Designing a minibinder against a Pseudonocardia sulfurtransferase

Our target was a rhodanese-related sulfurtransferase from Pseudonocardia.

Target sequence: MLNARATLLSPAEAAELVARDEAYLIDIRGAAAREEHGVVPAATVVDRNRLDRTFGRDSAERLDVAADPAKRVIVFCSSERGSGPVAERIARLGYPNVSHIEGGFAGWRAAELPTDAP

Starting binder: NEEEELELLIQFYDRLEQRFDQRFRQYYLRSNGGNPIEFRIMYLEFEEEIDREFDKELERIRRAR

Structure prediction before any mutation:
């Protein structure tokens, strides 16, 4: 197993940081997962196969959620296993404060945190 | 080469996520977004499968060097 360098947060911890505007929340699940299982309304959707475009410091396509590399970025996938490699790759793009979510979307749902139905 | 390794694992997870989505699709729809406890139990069972598949794939990638 790859050693994850990003901090693993509980869903409740992640939700609190987002609610206080202390972190951006990034949904890296594929479209099918969102269509079938629902969305997190506070999250920005990012394509995990185009991380260089979204987070690259020299990218003309860098999103607002990546404009300040010092602000925490919290990513989640359907599981924490899937988000680990993505979080590490974002960190290597120059983001020293990347976290991901324990249990991924399943953990978020189990904690009964805000979701919108498909 | 850690960058290549990360890319391969991200691509590998695409396939696993599709299996997870397909396996649990009807559960989400039938239970109006899911009973959280039942969903977590089903997810924990799938997570053990994910761990085994991930460990196997990582070993395969590293051995191919």
């Amino acid at each position: 197993m790859l050693n994850a360098r990003a901090t693993l947060l509980s869903p409740a911890e992640a939700a609190e940081l987002v609610a206080r505007d202390e972190a951006y929340l990034i949904d890296i699940r594929g479209a099918a997962a969102r269509e079938e299982h629902g969305v997190v309304p506070a999250a920005t959707v990012v394509d995990r196969n185009r991380l260089d475009r979204t987070f690259g410091r020299d990218s003309a396509e860098r999103l607002d959620v990546a404009a300040d590399p010092a602000k925490r970025v919290i990513v989640f996938c359907s599981s924490e296993r899937g988000s680990g490699p993505v979080a590490e790759r974002i960190a290597r793009l120059g983001y020293p404060n990347v976290s991901h979510i324990e249990g991924g979307f399943a953990g978020w749902r189990a904690a009964e945190l805000p979701t919108d139905a498909p | 080469n850690e960058e290549e390794e990360l890319e391969l694992l991200i691509q590998f997870y695409d396939r696993l996520e599709q299996r997870f989505d397909q396996r649990f699709r009807q559960y989400y729809l039938r239970s109006n977004g899911g009973n959280p406890i039942e969903f977590r139990i089903m997810y924990l069972e799938f997570e053990e499968e994910i761990d085994r598949e991930f460990d196997k794939e990582l070993e395969r990638i590293r051995r191919a060097r």

Every structure and binding effect here was predicted by computer, not measured in a laboratory.

The first candidate carried Y13R and R40E. Binder Y13 rested against target G82, while R40 had no steady partner. The prediction placed the pair below the current lead, our starting design. No reliable binding mode emerged; perhaps arginine could not replace a flat ring against glycine.

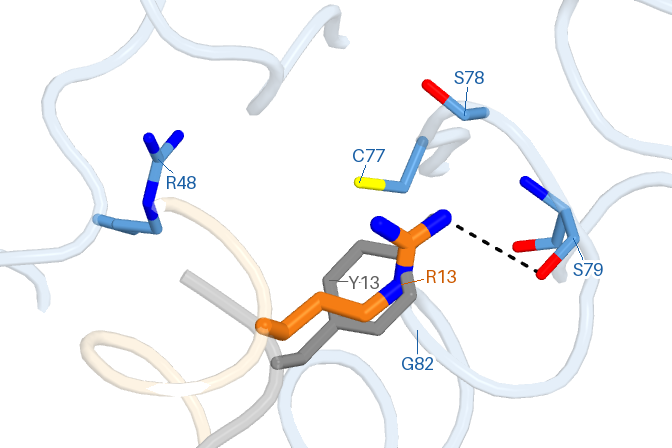
Y13R near target R48 and G82, with the old side chain gray, the new one orange and target residues blue. Here and below, any dashes link polar atoms that lie close in one sampled model; some don't hold up in repeat predictions, and the text doesn't count them.

Next came E47R and L58Q. Binder E47 formed a salt bridge with target R81 but sat near the like-charged E80; L58 grazed target M1. Compared with the current lead, this candidate was predicted to roughly preserve affinity and was not adopted. R47 now paired with target E80 and E102, apparently trading one electrostatic attraction for another.

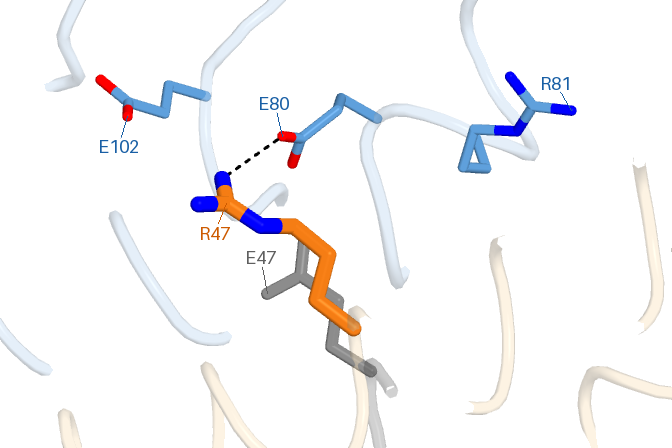
E47R with target E80, R81 and E102.

Now consider L6A, Y13H, R25K and D51H. Binder L6 nestled among target L2, P85, E88, R89 and R92, Y13 covered G82, and R25 and D51 bridged to target E36 and R81. Once these were introduced, the computed verdict was impairment. The pose became uncertain, plausibly because smaller side chains gave up packing while histidine removed a negative charge.

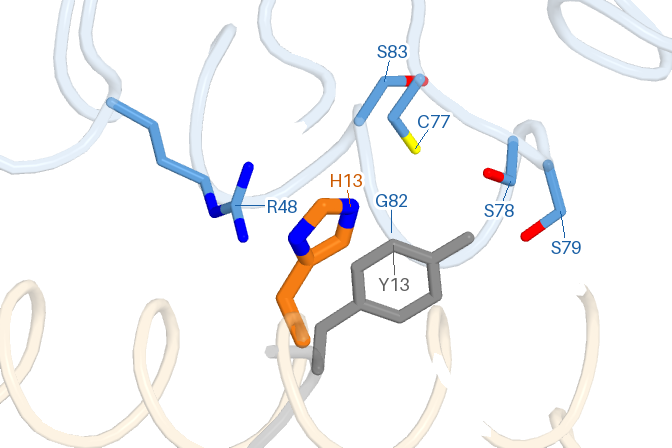
Y13H near target S78, G82 and S83.

E7D, alone, shortened an acid that bridged to target R89. What it did, basically, was boost predicted binding, making this the current lead. D7 kept the bridge and also lay against R89, so the shorter acid may have fitted more snugly. Elsewhere, binder D14 gained a hydrogen bond to target N49, and D55 a bridge to R81.

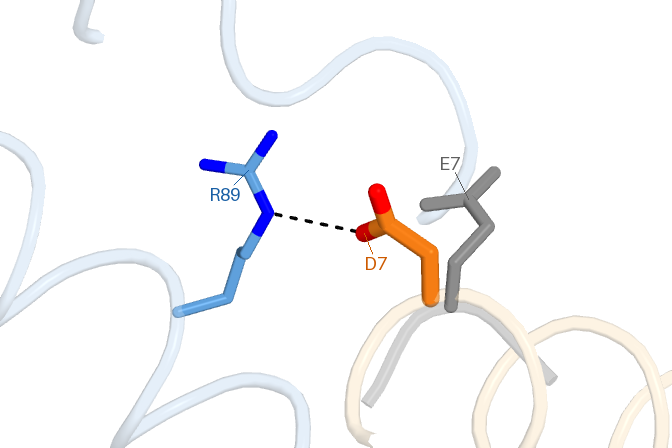
E7D with target R89.

The next change was L6F with Y43F. Binder L6 touched target P85, E88 and R89, and Y43 touched A106. The effect on the modelled hold: far looser. With no dependable structure, we could only suspect that a ring fitted leucine's place poorly, or that the tyrosine hydroxyl mattered.

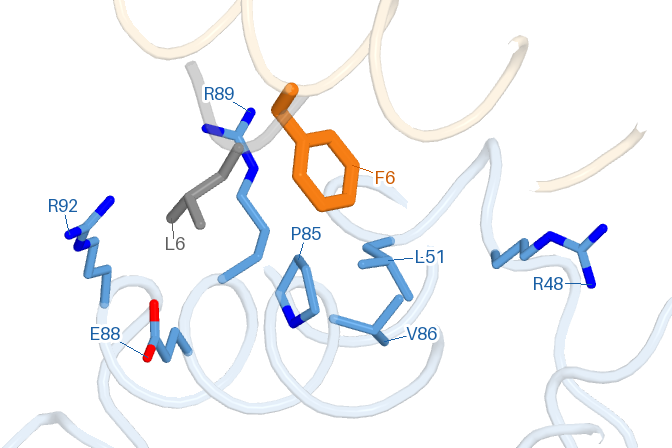
L6F among target P85, E88, R89 and R92.

Then came I10V, R25Y, Y43L and F54M. Binder I10 sat against target R48, P85 and V86, while R25, Y43 and F54 met target E36, A106 and R81, respectively. With these mutations, the predicted association seemed to deteriorate sharply. The binder could not be placed reliably; reduced packing and a forfeited salt bridge were both possible causes.

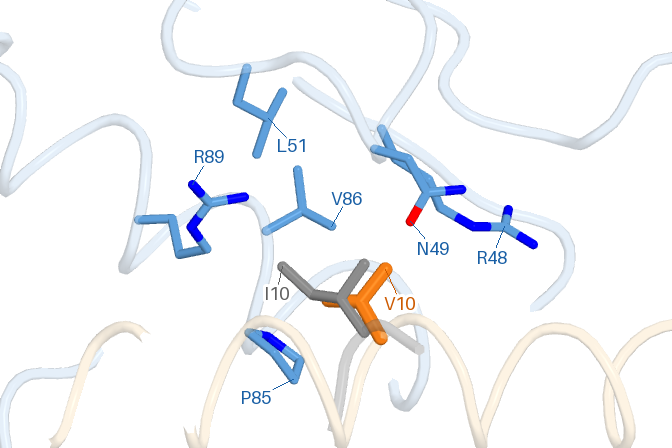
I10V near target R48, P85 and V86.

Take E2V, E17T and F46G. Binder E2 bridged to target R92, and F46 brushed S78. Binder E17 bridged to target R48 and hydrogen-bonded to S78 and the G30 backbone. The calculation put this candidate far below the current lead. No convincing pose remained. Threonine probably could not reach those partners, and glycine may have weakened the second helix.

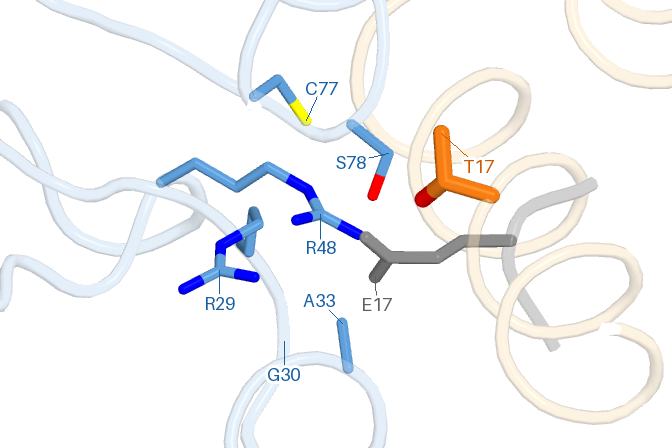
E17T, overlaid on the earlier pose, near target G30, R48 and S78.

Another candidate combined Q11N, E17L and R25M. Binder Q11 skimmed target N49, E17 held its polar network, and R25 paired with target E36. Against the current lead, it was predicted to reduce affinity greatly. Its placement was unresolved, but neither leucine nor methionine could have supplied the original salt bridge.

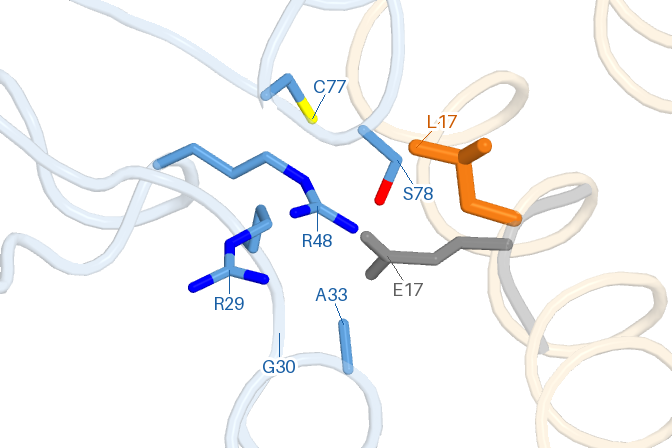
E17L, overlaid on the earlier pose, near target R29, G30 and R48.

What about Y43A, I50W and F54Q? Binder Y43 leaned on target A106, and I50 and F54 on R81. The modelled verdict for binding was impairment. No trustworthy complex formed, perhaps because two rings were removed while a bulky one was added beside target R81.

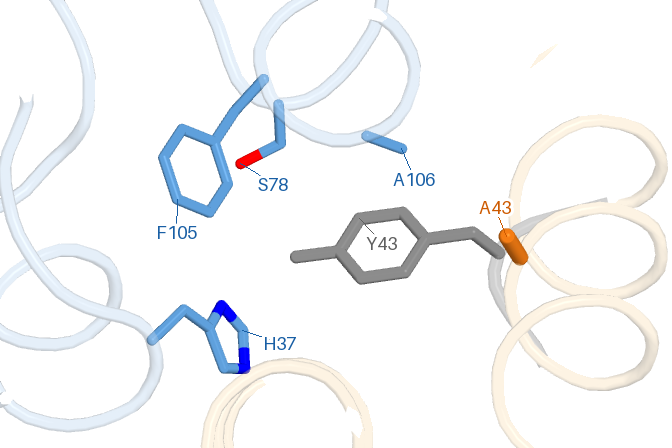
Y43A, overlaid on the earlier pose, near target F105 and A106.

Next were E17V, G33K and F54Q. Besides E17's polar network, these involved the binder's loop residue G33, just reaching target R109, and F54, against R81. What they did was greatly reduce predicted binding. The pose was again uncertain. Every replacement of E17 had accompanied a large loss, suggesting that its carboxylate mattered, although none was tested alone.

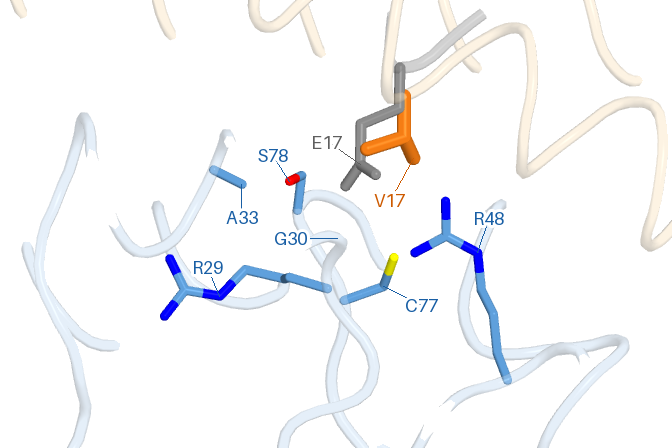
E17V, overlaid on the earlier pose, near target G30, R48 and S78.

The following change was D14E with I50S. Binder D14 bridged to target R48 and hydrogen-bonded to N49; I50 lay against target R81. The effect on the computed hold: tighter, so both were carried forward. E14 kept the hydrogen bond and lay along R48 without the bridge. S50 scarcely reached target R81, which binder Y13 now contacted. The smaller side chain may have made room, though either mutation could have been responsible.

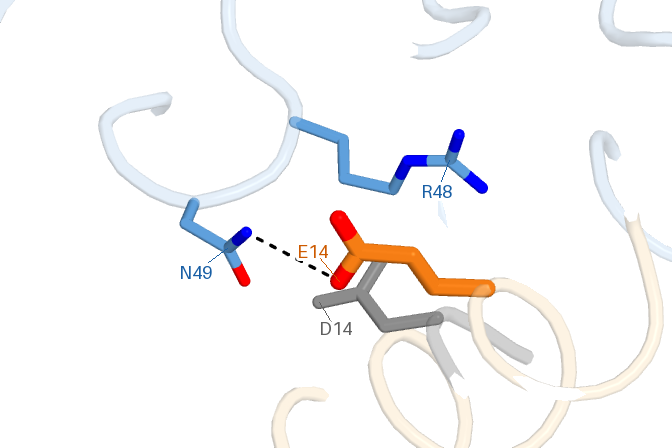
D14E with target R48 and N49.

Then we had D7T, Q11N, F24V and F46L. Binder D7 bridged to target R89, and F24 met H37, A106 and R109; Q11 and F46 only grazed target N49 and S79. With these, the modelled association deteriorated badly. No pose was credible, possibly reflecting the missing charge at position 7 or the missing ring at 24.

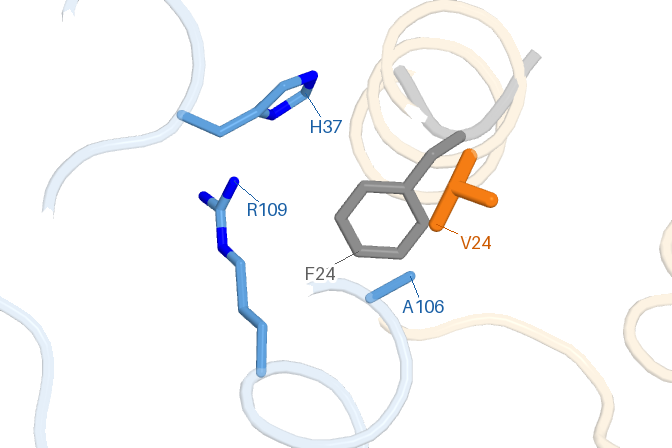
F24V, overlaid on the earlier pose, near target H37, A106 and R109.

Consider I10L, Q11I, F20H and F46I. Binder I10 fitted among target R48, P85, V86 and R89, and F20 against S78, S79 and A106; Q11 and F46 were peripheral. The prediction ranked this far below the current lead. Without a settled pose, the reason stayed tentative: position 10 may have needed isoleucine's shape, or position 20 a nonpolar ring.

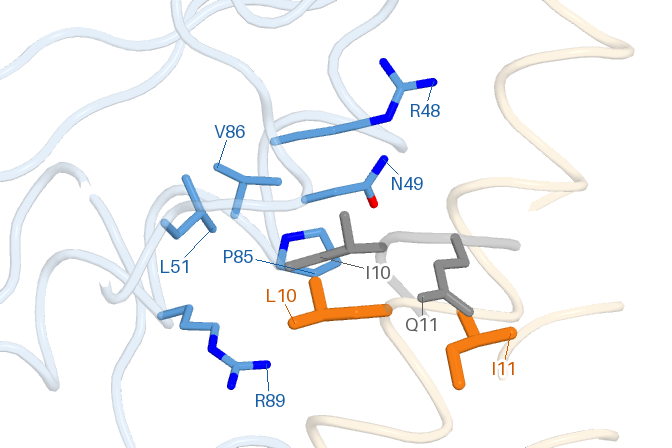
I10L and Q11I near target R48, N49, P85 and V86.

Next came L6I, F24M, F39Y and E47D. Binder L6 lined the target helix from P85 to R92, F24 met target H37, A106 and R109, F39 met A106 and A110, and E47 bridged to R81. Relative to the current lead, affinity was predicted to fall steeply. The binder found no reliable placement, hinting that even conservative swaps could spoil shape or reach.

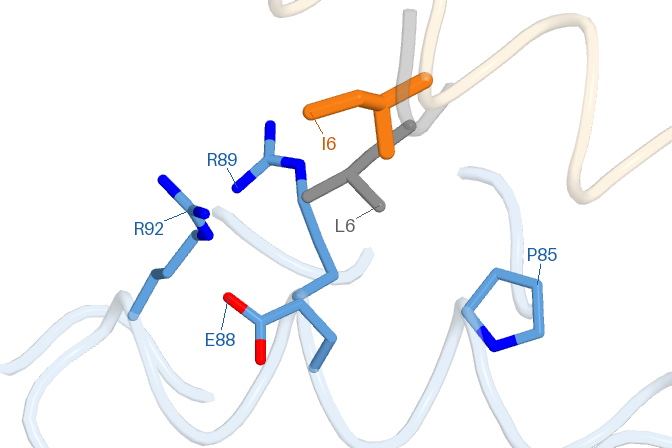
L6I, overlaid on the earlier pose, near target P85, E88, R89 and R92.

Now take F24Y, Y28K, I37K and E38L. Binder F24 touched target H37, A106 and R109, and Y28 touched R109; I37 and E38 had no lasting contacts. Once these were introduced, the computed verdict was improvement, giving a new current lead. Y24 met target H37, F105 and A106. K28 hydrogen-bonded to H37, despite nearing the positive R109, while binder positions 37 and 38 stayed clear. Keeping a ring while adding a hydrogen bond may have helped.

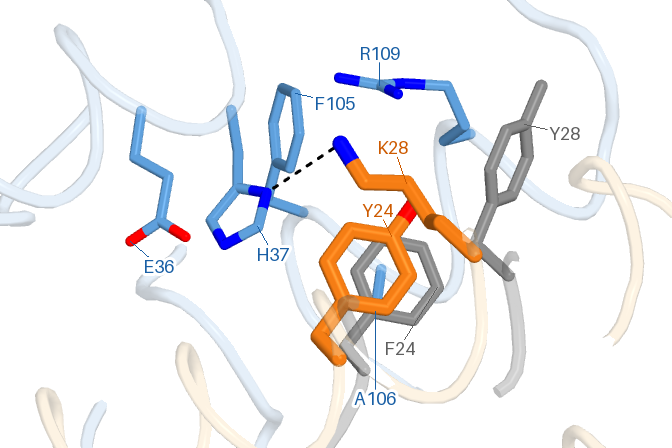
F24Y and Y28K near target H37, F105, A106 and R109.

Another candidate carried E3T, Y13D, S50W and F54V. Binder E3 brushed target R89, Y13 covered R81, G82 and P85, S50 hydrogen-bonded to R81, and F54 had no steady partner. Basically, these cut predicted binding severely. D13 retained only target G82. W50 spread across target S78, S79, R81 and G82, while binder F20 lost its contacts with S78, S79 and A106. Tryptophan's bulk apparently could not make up for the packing lost.

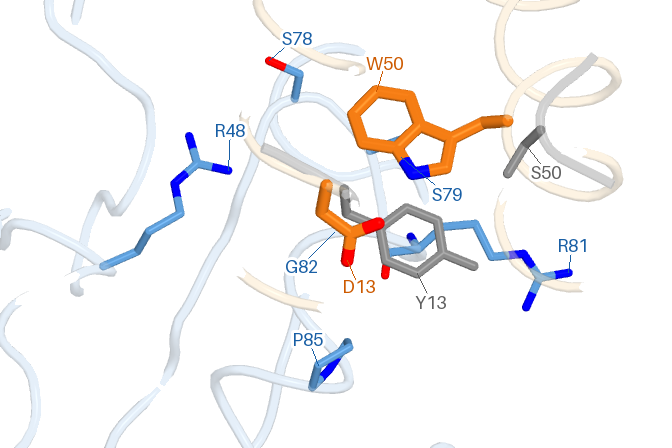
Y13D and S50W near target S78, R81, G82 and P85.

The next change was E14K, R25K and D51E. Binder E14 contacted target R48 and N49, while R25 and D51 bridged to target E36 and R81. The effect on the predicted hold: much looser. Both bridges faded to glancing contacts, and K14 lost the N49 hydrogen bond while bringing positive charge beside R48. Preserving charge at positions 25 and 51 seemed insufficient without the geometry.

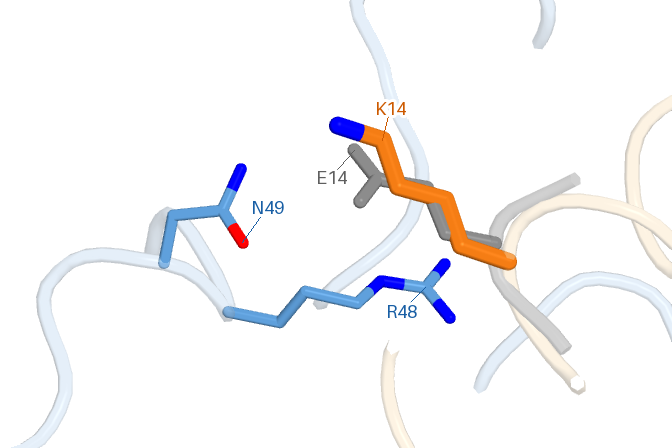
E14K with target R48 and N49.

Then came Y13G, E47S, R62Y and R65Q. Binder Y13 covered target R81, G82 and P85, and E47 bridged to R81; neither binder arginine engaged the target steadily. With these, the modelled association seemed to deteriorate. G13 and S47 made only faint contacts, so the lost ring and salt bridge were the likely causes.

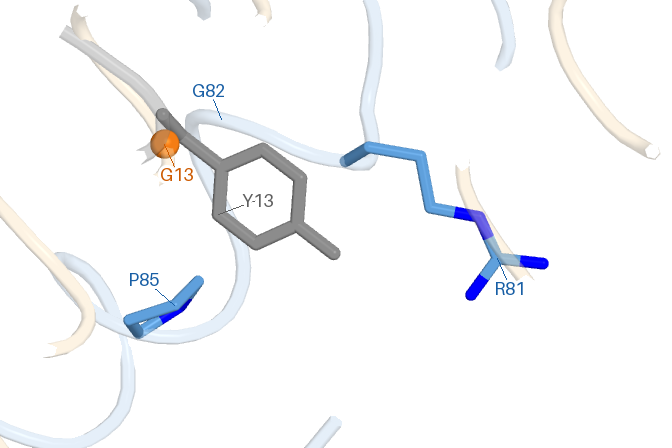
Y13G near target R81, G82 and P85.

Consider D21V, G34K and L44R. Binder D21 touched target A33 and H37 and hydrogen-bonded to H37 and S78; G34 and L44 had no steady partners. The prediction placed this candidate above the current lead, and it was adopted. V21 settled against target A32, A33, E36 and H37, and binder E17 regained its hydrogen bond to target S78. K34 and R44 stayed clear. Valine plausibly suited the alanines better than an acid did, though its effect was not isolated.

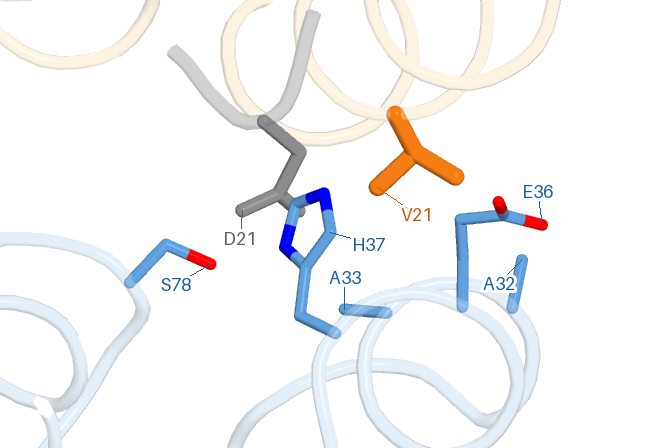
D21V with target A32, A33, E36, H37 and S78.

That candidate was the best overall, predicted to bind far better than the start, with a confidently modelled interface. It carried E7D, D14E, D21V, F24Y, Y28K, G34K, I37K, E38L, L44R and I50S.

Final binder: NEEEELDLLIQFYERLEQRFVQRYRQYKLRSNGKNPKLFRIMYREFEEESDREFDKELERIRRAR

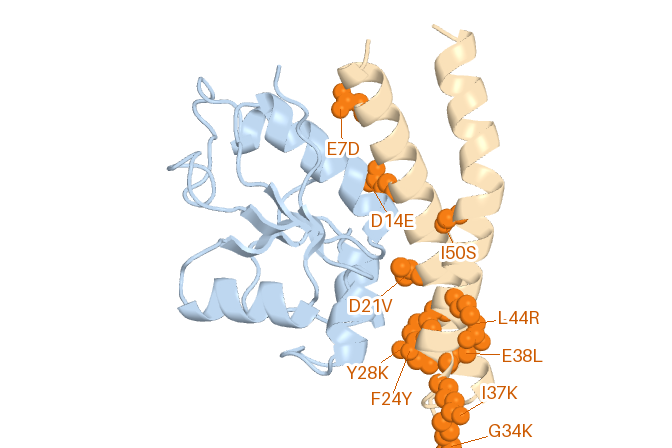
The final complex, with the target pale blue, the binder pale orange and side chains differing from the start as orange spheres.

So what did this target want? Along the binder's first helix, the predictions favored L6 and I10 against the target's P85 region, and Y13 over G82. They favored acids facing target arginines: E2 at R92, D7 at R89, and E14 and E17 at R48, with E17 also hydrogen-bonding to G30 and S78. Around target A33, E36 and H37, they favored nonpolar V21, aromatic F20 and Y24, and positive R25 and K28, both of which ended up bridging to E36.

On the second helix, they favored F39 and Y43 near target A106, a small serine at 50, and E47 and D51 facing target R81, although arginine at 47 was tolerated. They argued against removing the rings at binder positions 13 and 24, replacing E17, reversing the charge at 14 or putting tryptophan at 50. Only E7D was tested alone, so most of these preferences remained inferences from mutations made together.